# Changing a nanobody against TnpV, residue by residue

The target is the TnpV protein from Pseudoflavonifractor: MQPLTTREGTGYVLSPERYDAGVNRLGALERMWADLEARQAAIPGELQALREAGKEKTVKFRELMAEKLTNAAILSALERAERWG

The starting nanobody, numbered sequentially along its chain, is: QVQLQESGGGLVQAGGSLRLSCAVSGSISSNVDFDWYRQAPGKQRELVASLFADGSTKYADSVKGRFTITRDNAKNTVYLQMNSLKPEDTAVYYCHAVDFDPDTGRIGAKYWGQGTQVTVSS

Predicted structure:
Amino acid sequence: MQPLTTREGTGYVLSPERYDAGVNRLGALERMWADLEARQAAIPGELQALREAGKEKTVKFRELMAEKLTNAAILSALERAERWG
Amino acid sequence: QVQLQESGGGLVQAGGSLRLSCAVSGSISSNVDFDWYRQAPGKQRELVASLFADGSTKYADSVKGRFTITRDNAKNTVYLQMNSLKPEDTAVYYCHAVDFDPDTGRIGAKYWGQGTQVTVSS
């Protein structure tokens, strides 16, 4: 990834010619973060529906479990980046 | 309801050591990050140390090599060992936790302690 910002002290700065690109990248990342959170909220219900249908030994069930773990790792990394920024 | 309670602050001469404690009460998951923050008068609160859920640590450059964050699971307590203290370390120190939902990994809650004063005299 090519950075749009430069570290300055404890914060970051954008040059004026990078402003629109910076806002658009931030907007895309914020939407990705929100979509991951929404997905993690939905997966437990999907797993439960498969359990109730007797389908917990299927490929679909295993794929949902793997998706949950992958998304959890991404969300954890995003939260840690937010705190250590 | 999770509560964090700091202790161990006080007055210490430059070059000295202190160990801060953060007692954790209530129901907290096994998927939790613990942090120490500090805030000096007139300055913004800053993150100085993290102990992540996987056991790894991260430190601010200003304290690296001098401060160590650890956890004693049996006592449900997080520590900050502060060595080679400098007057610049004078601040209120806060314990902080980010508790991730173990089923989804998304943030369940954030918790703050009340703070403990550390004063390092020259």
């Amino acid at each position: 990834m090519q950075p749009l910002t430069t570290r300055e002290g404890t914060g970051y700065v954008l040059s004026p010619e990078r402003y629109d690109a910076g806002v658009n990248r931030l907007g895309a990342l914020e939407r990705m973060w929100a979509d991951l959170e929404a997905r993690q909220a939905a997966i437990p219900g999907e797993l439960q529906a498969l359990r109730e249908a007797g389908k917990e030994k299927t490929v679909k069930f295993r794929e949902l479990m793997a998706e949950k773990l992958t998304n959890a790792a991404i969300l954890s990394a995003l939260e840690r980046a937010e705190r250590w920024g | 309801q999770v509560q964090l309670q700091e202790s161990g602050g006080g007055l210490v001469q430059a070059g000295g050591s202190l160990r801060l404690s953060c007692a954790v009460s209530g129901s907290i998951s096994s998927n939790v990050d613990f942090d120490w923050y500090r805030q000096a008068p007139g300055k913004q609160r800053e993150l100085v140390a993290s102990l992540f859920a996987d056991g790894s640590t991260k430190y601010a450059d200003s304290v690296k090599g001098r401060f160590t964050i650890t956890r004693d699971n049996a006592k449900n307590t997080v520590y900050l060992q502060m060595n080679s203290l400098k007057p610049e370390d004078t601040a209120v120190y806060y314990c902080h936790a980010v508790d991730f939902d173990p089923d989804t990994g998304r943030i369940g809650a954030k918790y703050w302690g009340q703070g403990t004063q550390v004063t390092v005299s020259s």

Every structure and outcome here is a computed prediction, and none is a laboratory measurement.

Mutant 1. The change is valine 98 to arginine, in CDR3, where the valine rests against the target's Glu79 and Arg83. The prediction places this mutant below the reference, which is the best design so far and at this point the starting nanobody. The arginine forms a salt bridge with Glu79 but brings its positive charge close to Arg83, and the binder's Lys110 loses its own bridge to Glu79. The likely result is one ion pair traded for another, with repulsion added.

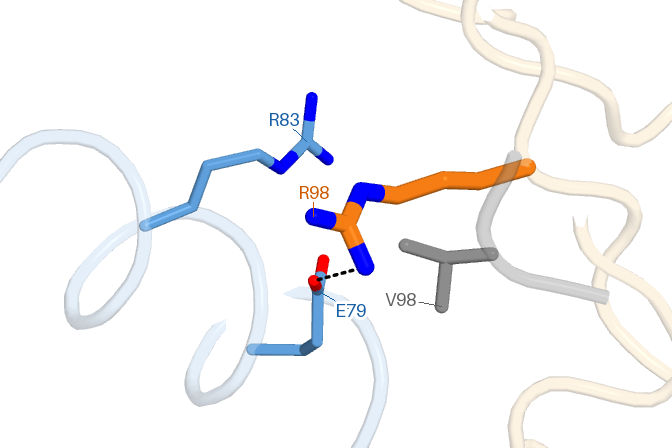
Valine 98 to arginine beside the target's Glu79 and Arg83, with the old side chain in gray, the new one in orange and target residues in blue. Here and below, any dashes link polar atoms that lie close in one sampled model; only those that persist from model to model count as bonds in the text.

Mutant 2. In CDR2, phenylalanine 52 changes to tyrosine. The phenylalanine lies against the target's Arg80 and Trp84. Think of this change as a predicted upgrade to binding. The tyrosine ring stays against Arg80, and the residue now hydrogen bonds to Trp84, so the added hydroxyl probably supplies a polar contact while preserving aromatic packing. This mutant becomes the reference.

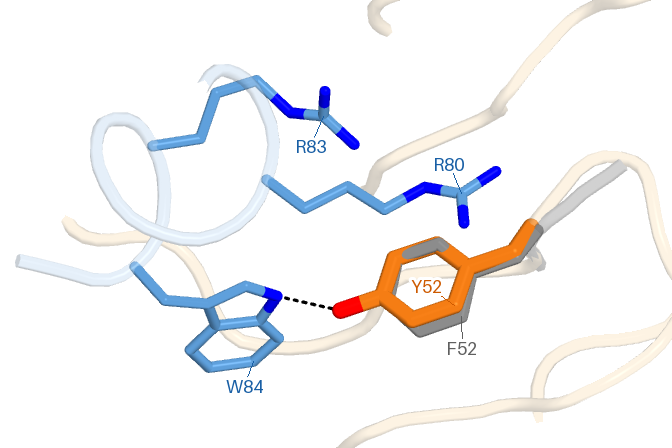
Phenylalanine 52 to tyrosine, with the target's Arg80, Arg83 and Trp84.

Mutant 3. Glycine 105 to proline alters a CDR3 residue that only grazes the target's Ala72 and Leu75. In the model, the proline form performs on a par with the reference. Proline brushes the target's Ala41 instead, and the binder's Phe100 and Ile107 gain packing while its Val98 loses touch with the target's Glu79. The loop seems to tolerate a rigid residue without profiting from it, and glycine stays.

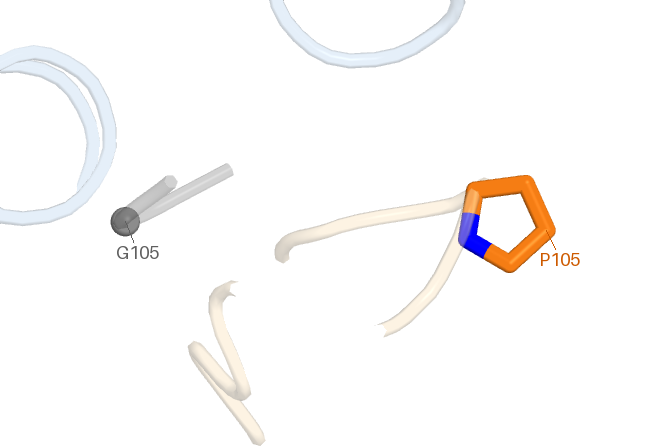
Glycine 105 to proline, with the old binder overlaid on the new pose and no target residue near enough to draw.

Mutant 4. Lysine 58, in CDR2, leans on the target's Trp84 and changes to valine. For this variant, the predicted affinity holds steady. Valine also meets Trp84, although the binder's Tyr52 loses its hydrogen bond to that residue. This suggests that lysine contributes its hydrocarbon stem more than its charge. The reference keeps lysine.

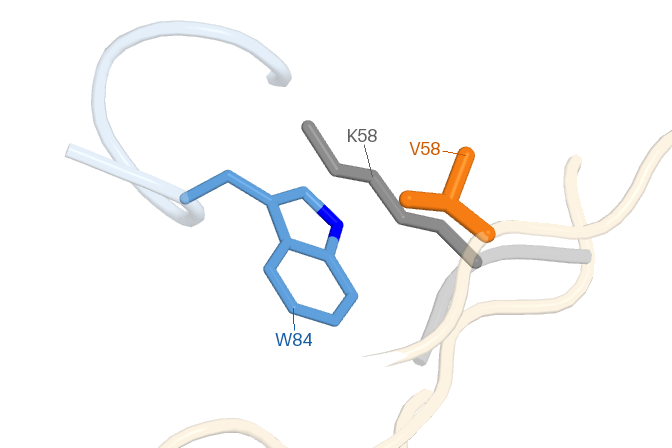
Lysine 58 to valine, with the target's Trp84.

Mutant 5. Valine 98 to aspartate puts a negative charge where the valine contacts the target's Glu79 and Arg83. The computed outcome places it below the reference. Aspartate pairs with Arg83, and CDR3 gains backbone hydrogen bonds to the target's Gln40 and Ser76. However, the valine's packing is gone, as is the bridge from the binder's Lys110 to Glu79, and these losses apparently outweigh the gains.

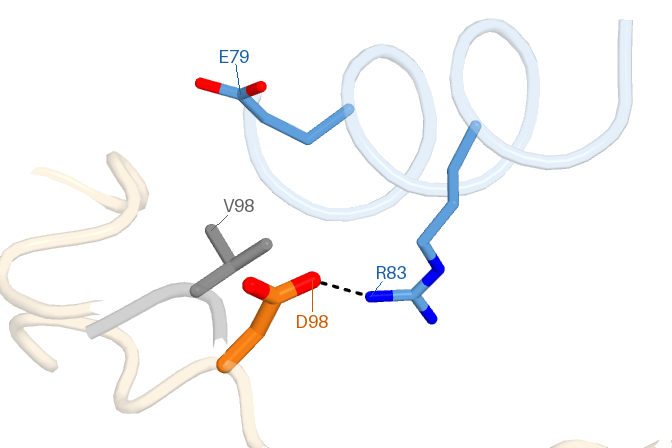
Valine 98 to aspartate, with the target's Glu79 and Arg83.

Mutant 6. In CDR1, aspartate 33 changes to tryptophan. The aspartate forms salt bridges with the target's Arg80 and Arg83. Count this as a predicted downgrade. Tryptophan spreads across both arginines and the target's Glu79, but it cannot pair with their charges, and the binder's Leu47 and Val98 lose contacts. The binder's Asp54 picks up a bridge to Arg80, which seems too little to replace an acid serving two arginines at once.

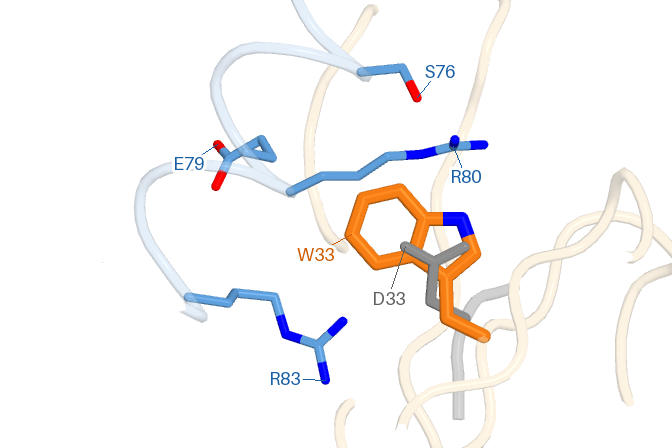
Aspartate 33 to tryptophan, with the target's Ser76, Glu79, Arg80 and Arg83.

Mutant 7. Aspartate 103 to asparagine removes the charge from a CDR3 residue that forms a salt bridge with the target's Lys68. The asparagine form is predicted to perform about as well as the reference. It keeps only a faint contact with Lys68, so the bridge probably adds little, as is common for ion pairs exposed to water. Aspartate is retained.

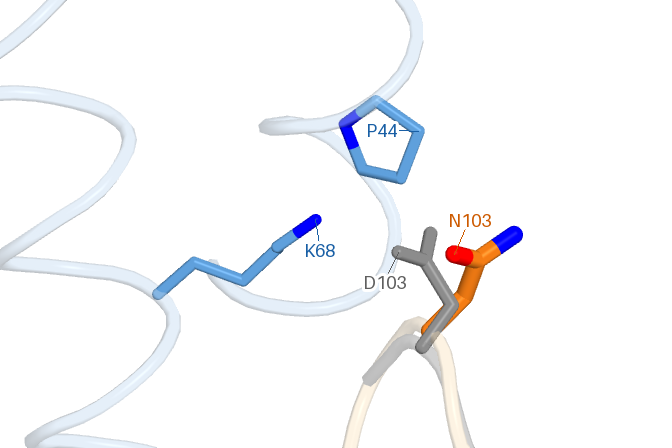
Aspartate 103 to asparagine, with the target's Pro44 and Lys68.

Mutant 8. Aspartate 35, in CDR1, makes a salt bridge with the target's Arg83 and changes to phenylalanine. The modelled affinity declines. The ring lies against Arg83, but its own position no longer forms a bridge, and the binder's Asp33 also loses its bridges to both Arg80 and Arg83 of the target. New polar contacts from the binder's Tyr37 and Asp54 appear unable to make up for the disrupted charge network.

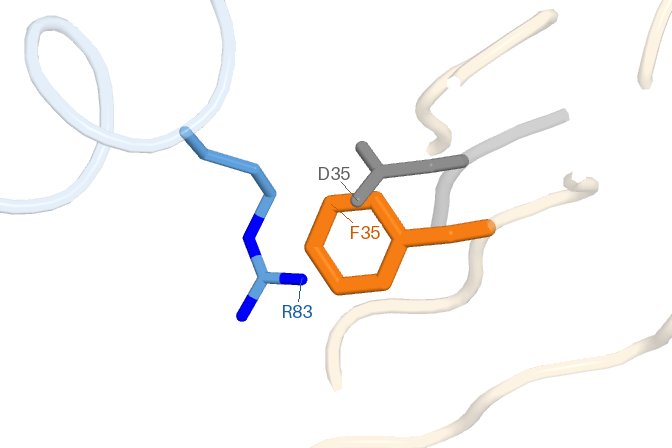
Aspartate 35 to phenylalanine, with the target's Arg83.

Mutant 9. Valine 98 to glutamate places a longer acid at the position touching the target's Glu79 and Arg83. The prediction puts it behind the reference. Glutamate bridges to Arg83 but sits close to the like charge of Glu79, mirroring the problem with arginine. With opposite charges side by side on the target, a charge of either sign is probably hard to accommodate here, whereas neutral valine can touch both.

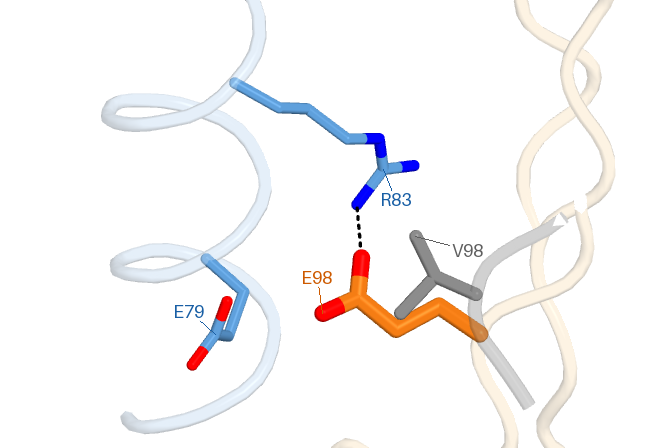
Valine 98 to glutamate, with the target's Glu79 and Arg83.

Mutant 10. The change is asparagine 31 to phenylalanine, at a CDR1 position with no lasting contact to the target. Think of it as an upgrade to computed binding. The ring settles against the target's Ser76, and the binder's Asp103 gains packing with the target's Lys68. A small residue like serine leaves room on a helix surface, and the ring likely extends the interface there without displacing existing contacts. This mutant becomes the reference, carrying Phe31 and Tyr52.

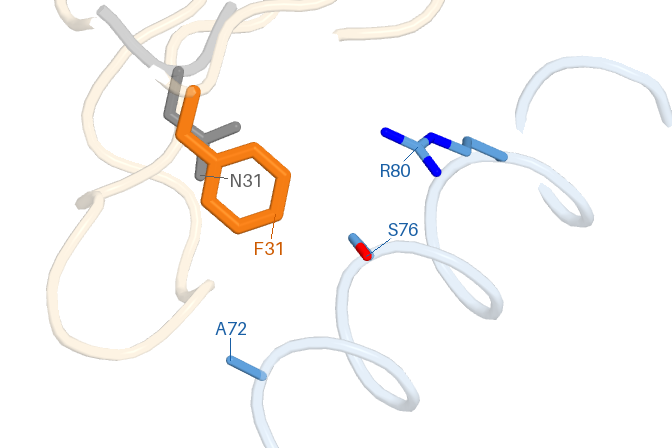
Asparagine 31 to phenylalanine, with the target's Ala72, Ser76 and Arg80.

Mutant 11. Glycine 105, which lightly brushes the target's Ala72, Leu75 and Ser76, changes to aspartate. This form is predicted to perform worse than the reference. Aspartate finds no steady partner. Despite some new packing elsewhere, the binder loses Phe31 against the target's Ser76, Asp103 packing against its Lys68, and the backbone hydrogen bond from Thr104 to its Gln40. Since proline is tolerated, the trouble may be a charge facing an uncharged patch rather than the loss of glycine's flexibility.

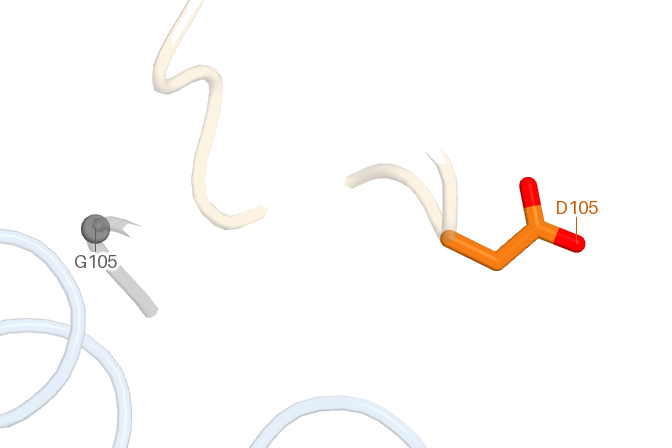
Glycine 105 to aspartate, with the old binder overlaid on the new pose and no target residue within drawing range.

Mutant 12. Proline 102 to phenylalanine changes a CDR3 residue that has no consistent target contact. The predicted affinity falls. The new ring reaches the target's Gln40, Ala72 and Leu75, but the binder's Thr104 loses its hydrogen bond, and its Val98 and Asp103 lose packing. Proline may help by shaping the loop, so new contacts at this position could come at the expense of its neighbors.

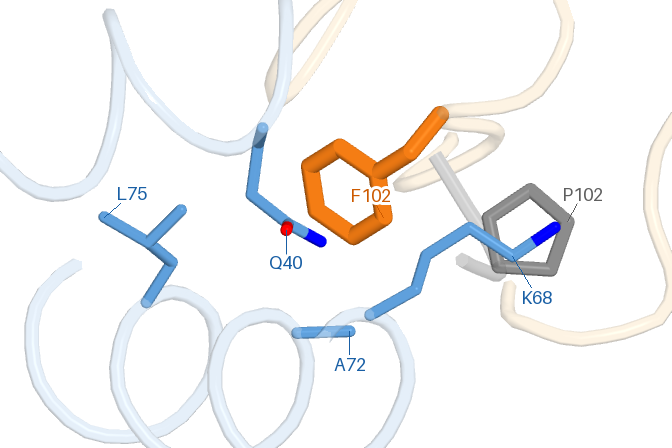
Proline 102 to phenylalanine, with the old binder overlaid on the new pose beside the target's Gln40, Lys68, Ala72 and Leu75.

Mutant 13. Aspartate 35 to asparagine keeps the size of the residue paired with the target's Arg83 but removes its charge. Modelling places the mutant below the reference. Asparagine still touches Arg83 and hydrogen bonds to it, while the binder's Val98 loses contact with that arginine. Both a bulky and a similarly sized neutral replacement fall short, which suggests that the negative charge itself matters.

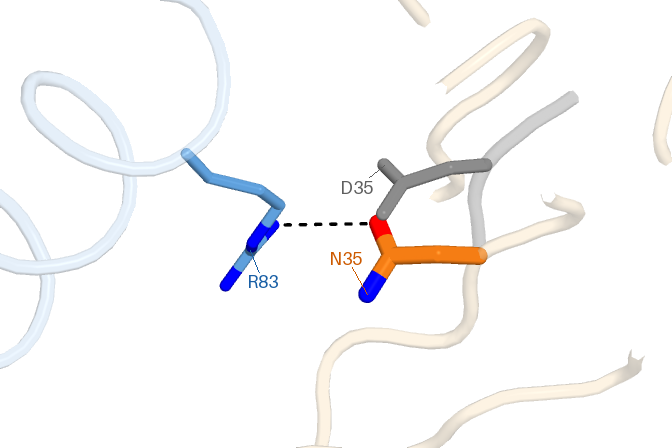
Aspartate 35 to asparagine, with the target's Arg83.

Mutant 14. In CDR3, phenylalanine 100 changes to leucine. The ring sits against the target's Ser76 and Glu79. Regard this as a downgrade to predicted binding. Leucine touches the same two residues, yet the binder's Phe31 and Asp103 lose packing, and its Thr104 loses the hydrogen bond to the target's Gln40. The larger, flatter ring probably helps hold the surrounding loops against the target.

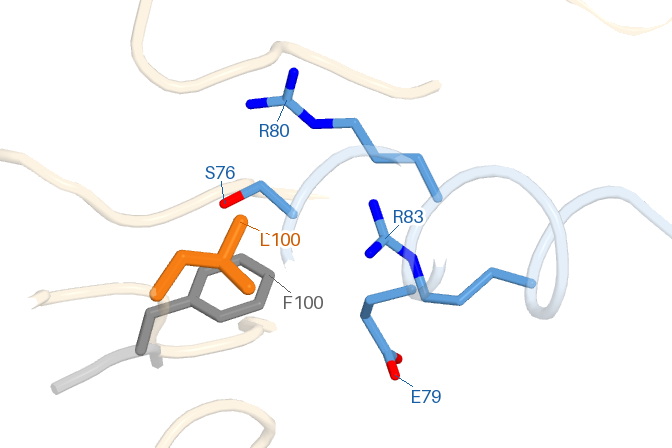
Phenylalanine 100 to leucine, with the target's Ser76, Glu79, Arg80 and Arg83.

Mutant 15. Threonine 104 to valine replaces a hydroxyl with a methyl group in CDR3. The threonine touches the target's Gln40 and forms a backbone hydrogen bond with it. The valine form performs worse than the reference in the model. Valine holds no stable contact, and the pose shifts, with the binder's Phe31, Val98 and Asp103 losing packing while others gain some. Because the two side chains are so similar in shape, the hydroxyl may be what keeps the loop positioned for that bond.

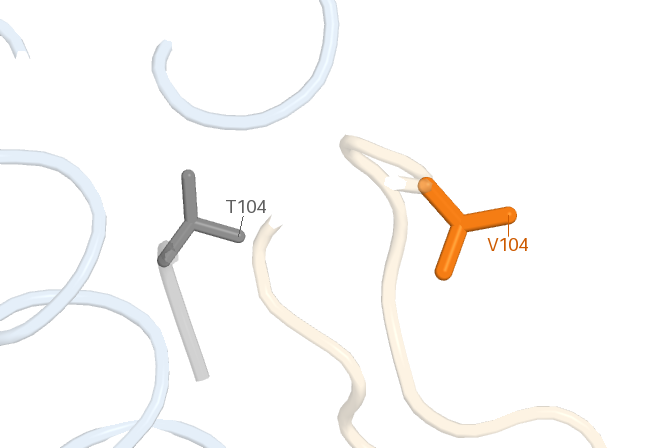
Threonine 104 to valine, with the old binder overlaid on the new pose and no target residue close enough to show.

Mutant 16. Isoleucine 107, a CDR3 residue resting on the target's Glu79, changes to leucine. For this variant, the predicted affinity improves. Leucine makes only a glancing contact with Glu79, so the contacts do not explain the gain. Its different branching might suit the loop's shape, but that is a guess. This mutant becomes the reference, adding Leu107 to Phe31 and Tyr52.

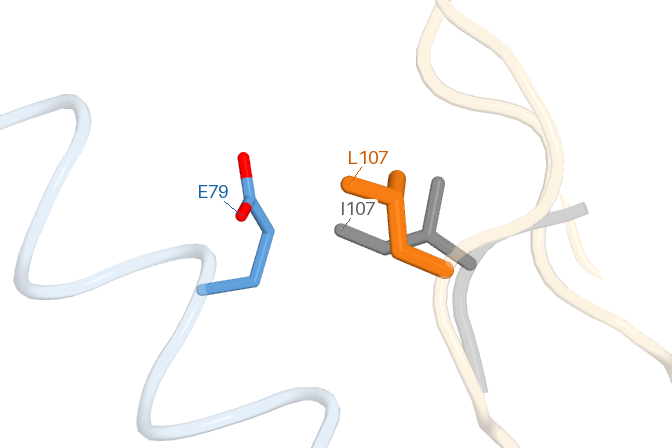
Isoleucine 107 to leucine, with the target's Glu79.

Mutant 17. Lysine 58 to serine shortens the CDR2 side chain that lies along the target's Trp84. The prediction places this mutant far below the reference. Serine still reaches Trp84, but the pose moves, and the binder's Phe31, Val98 and Asp103 lose packing as other contacts form. Given that valine is tolerated, this position probably needs more nonpolar surface against the tryptophan than serine offers.

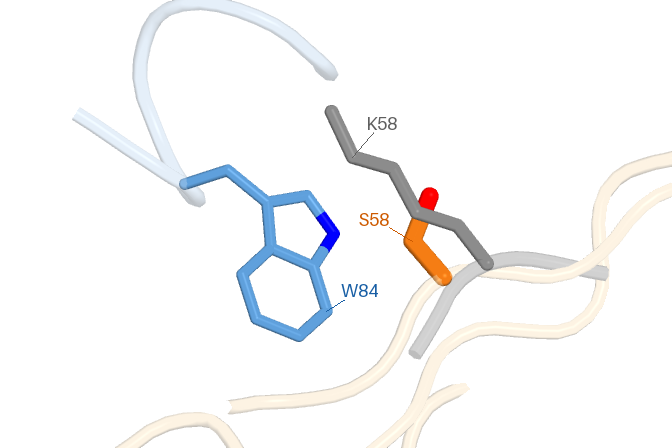
Lysine 58 to serine, with the target's Trp84.

Mutant 18. Threonine 104 to isoleucine puts a larger, nonpolar side chain on the residue that makes a backbone hydrogen bond with the target's Gln40. Think of this as a large predicted downgrade. Isoleucine makes no lasting contact, the hydrogen bond disappears, and the binder's Phe31, Val98 and Asp103 again lose packing. As with valine, the missing hydroxyl is a plausible cause, and the extra bulk may compound it.

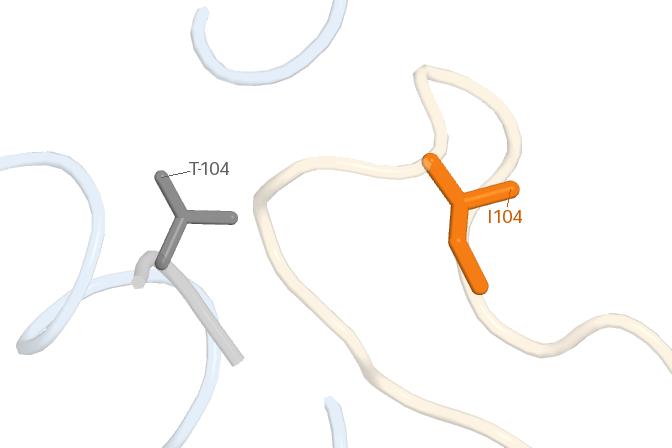
Threonine 104 to isoleucine, with the old binder overlaid on the new pose and no target residue near enough to show.

The best design overall is mutant 16, which combines asparagine 31 to phenylalanine, phenylalanine 52 to tyrosine and isoleucine 107 to leucine. It is predicted to bind far better than the starting nanobody, with a confidently modelled interface.

Its sequence is: QVQLQESGGGLVQAGGSLRLSCAVSGSISSFVDFDWYRQAPGKQRELVASLYADGSTKYADSVKGRFTITRDNAKNTVYLQMNSLKPEDTAVYYCHAVDFDPDTGRLGAKYWGQGTQVTVSS

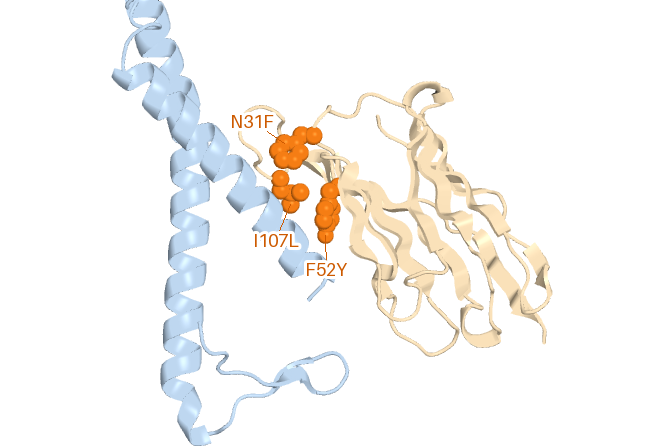
The whole final complex, with the target in pale blue, the binder in pale orange and the side chains that differ from the start as orange spheres.

The predictions favor a binder that meets the helical stretch from Ser76 to Trp84 of the target with matched chemistry. The target's Arg80 and Arg83 call for acids, supplied by the binder's Asp33 and Asp35. Its Glu79 pairs with the binder's Lys110, while position 98, touching both Glu79 and Arg83, does best with uncharged valine. Around the target's Trp84, the models prefer tyrosine at binder position 52 and a side chain with some hydrocarbon surface at 58. Near the target's Ser76, they prefer phenylalanine at binder positions 31 and 100.

In the rest of CDR3, the predictions favor Pro102, Leu107 and Thr104 with its backbone hydrogen bond to the target's Gln40, while the charge at 103 appears dispensable. They argue against charges at binder position 98, an acid at 105, replacing the acids at 33 or 35, serine at 58, nonpolar residues at 104, and new contacts that displace established ones.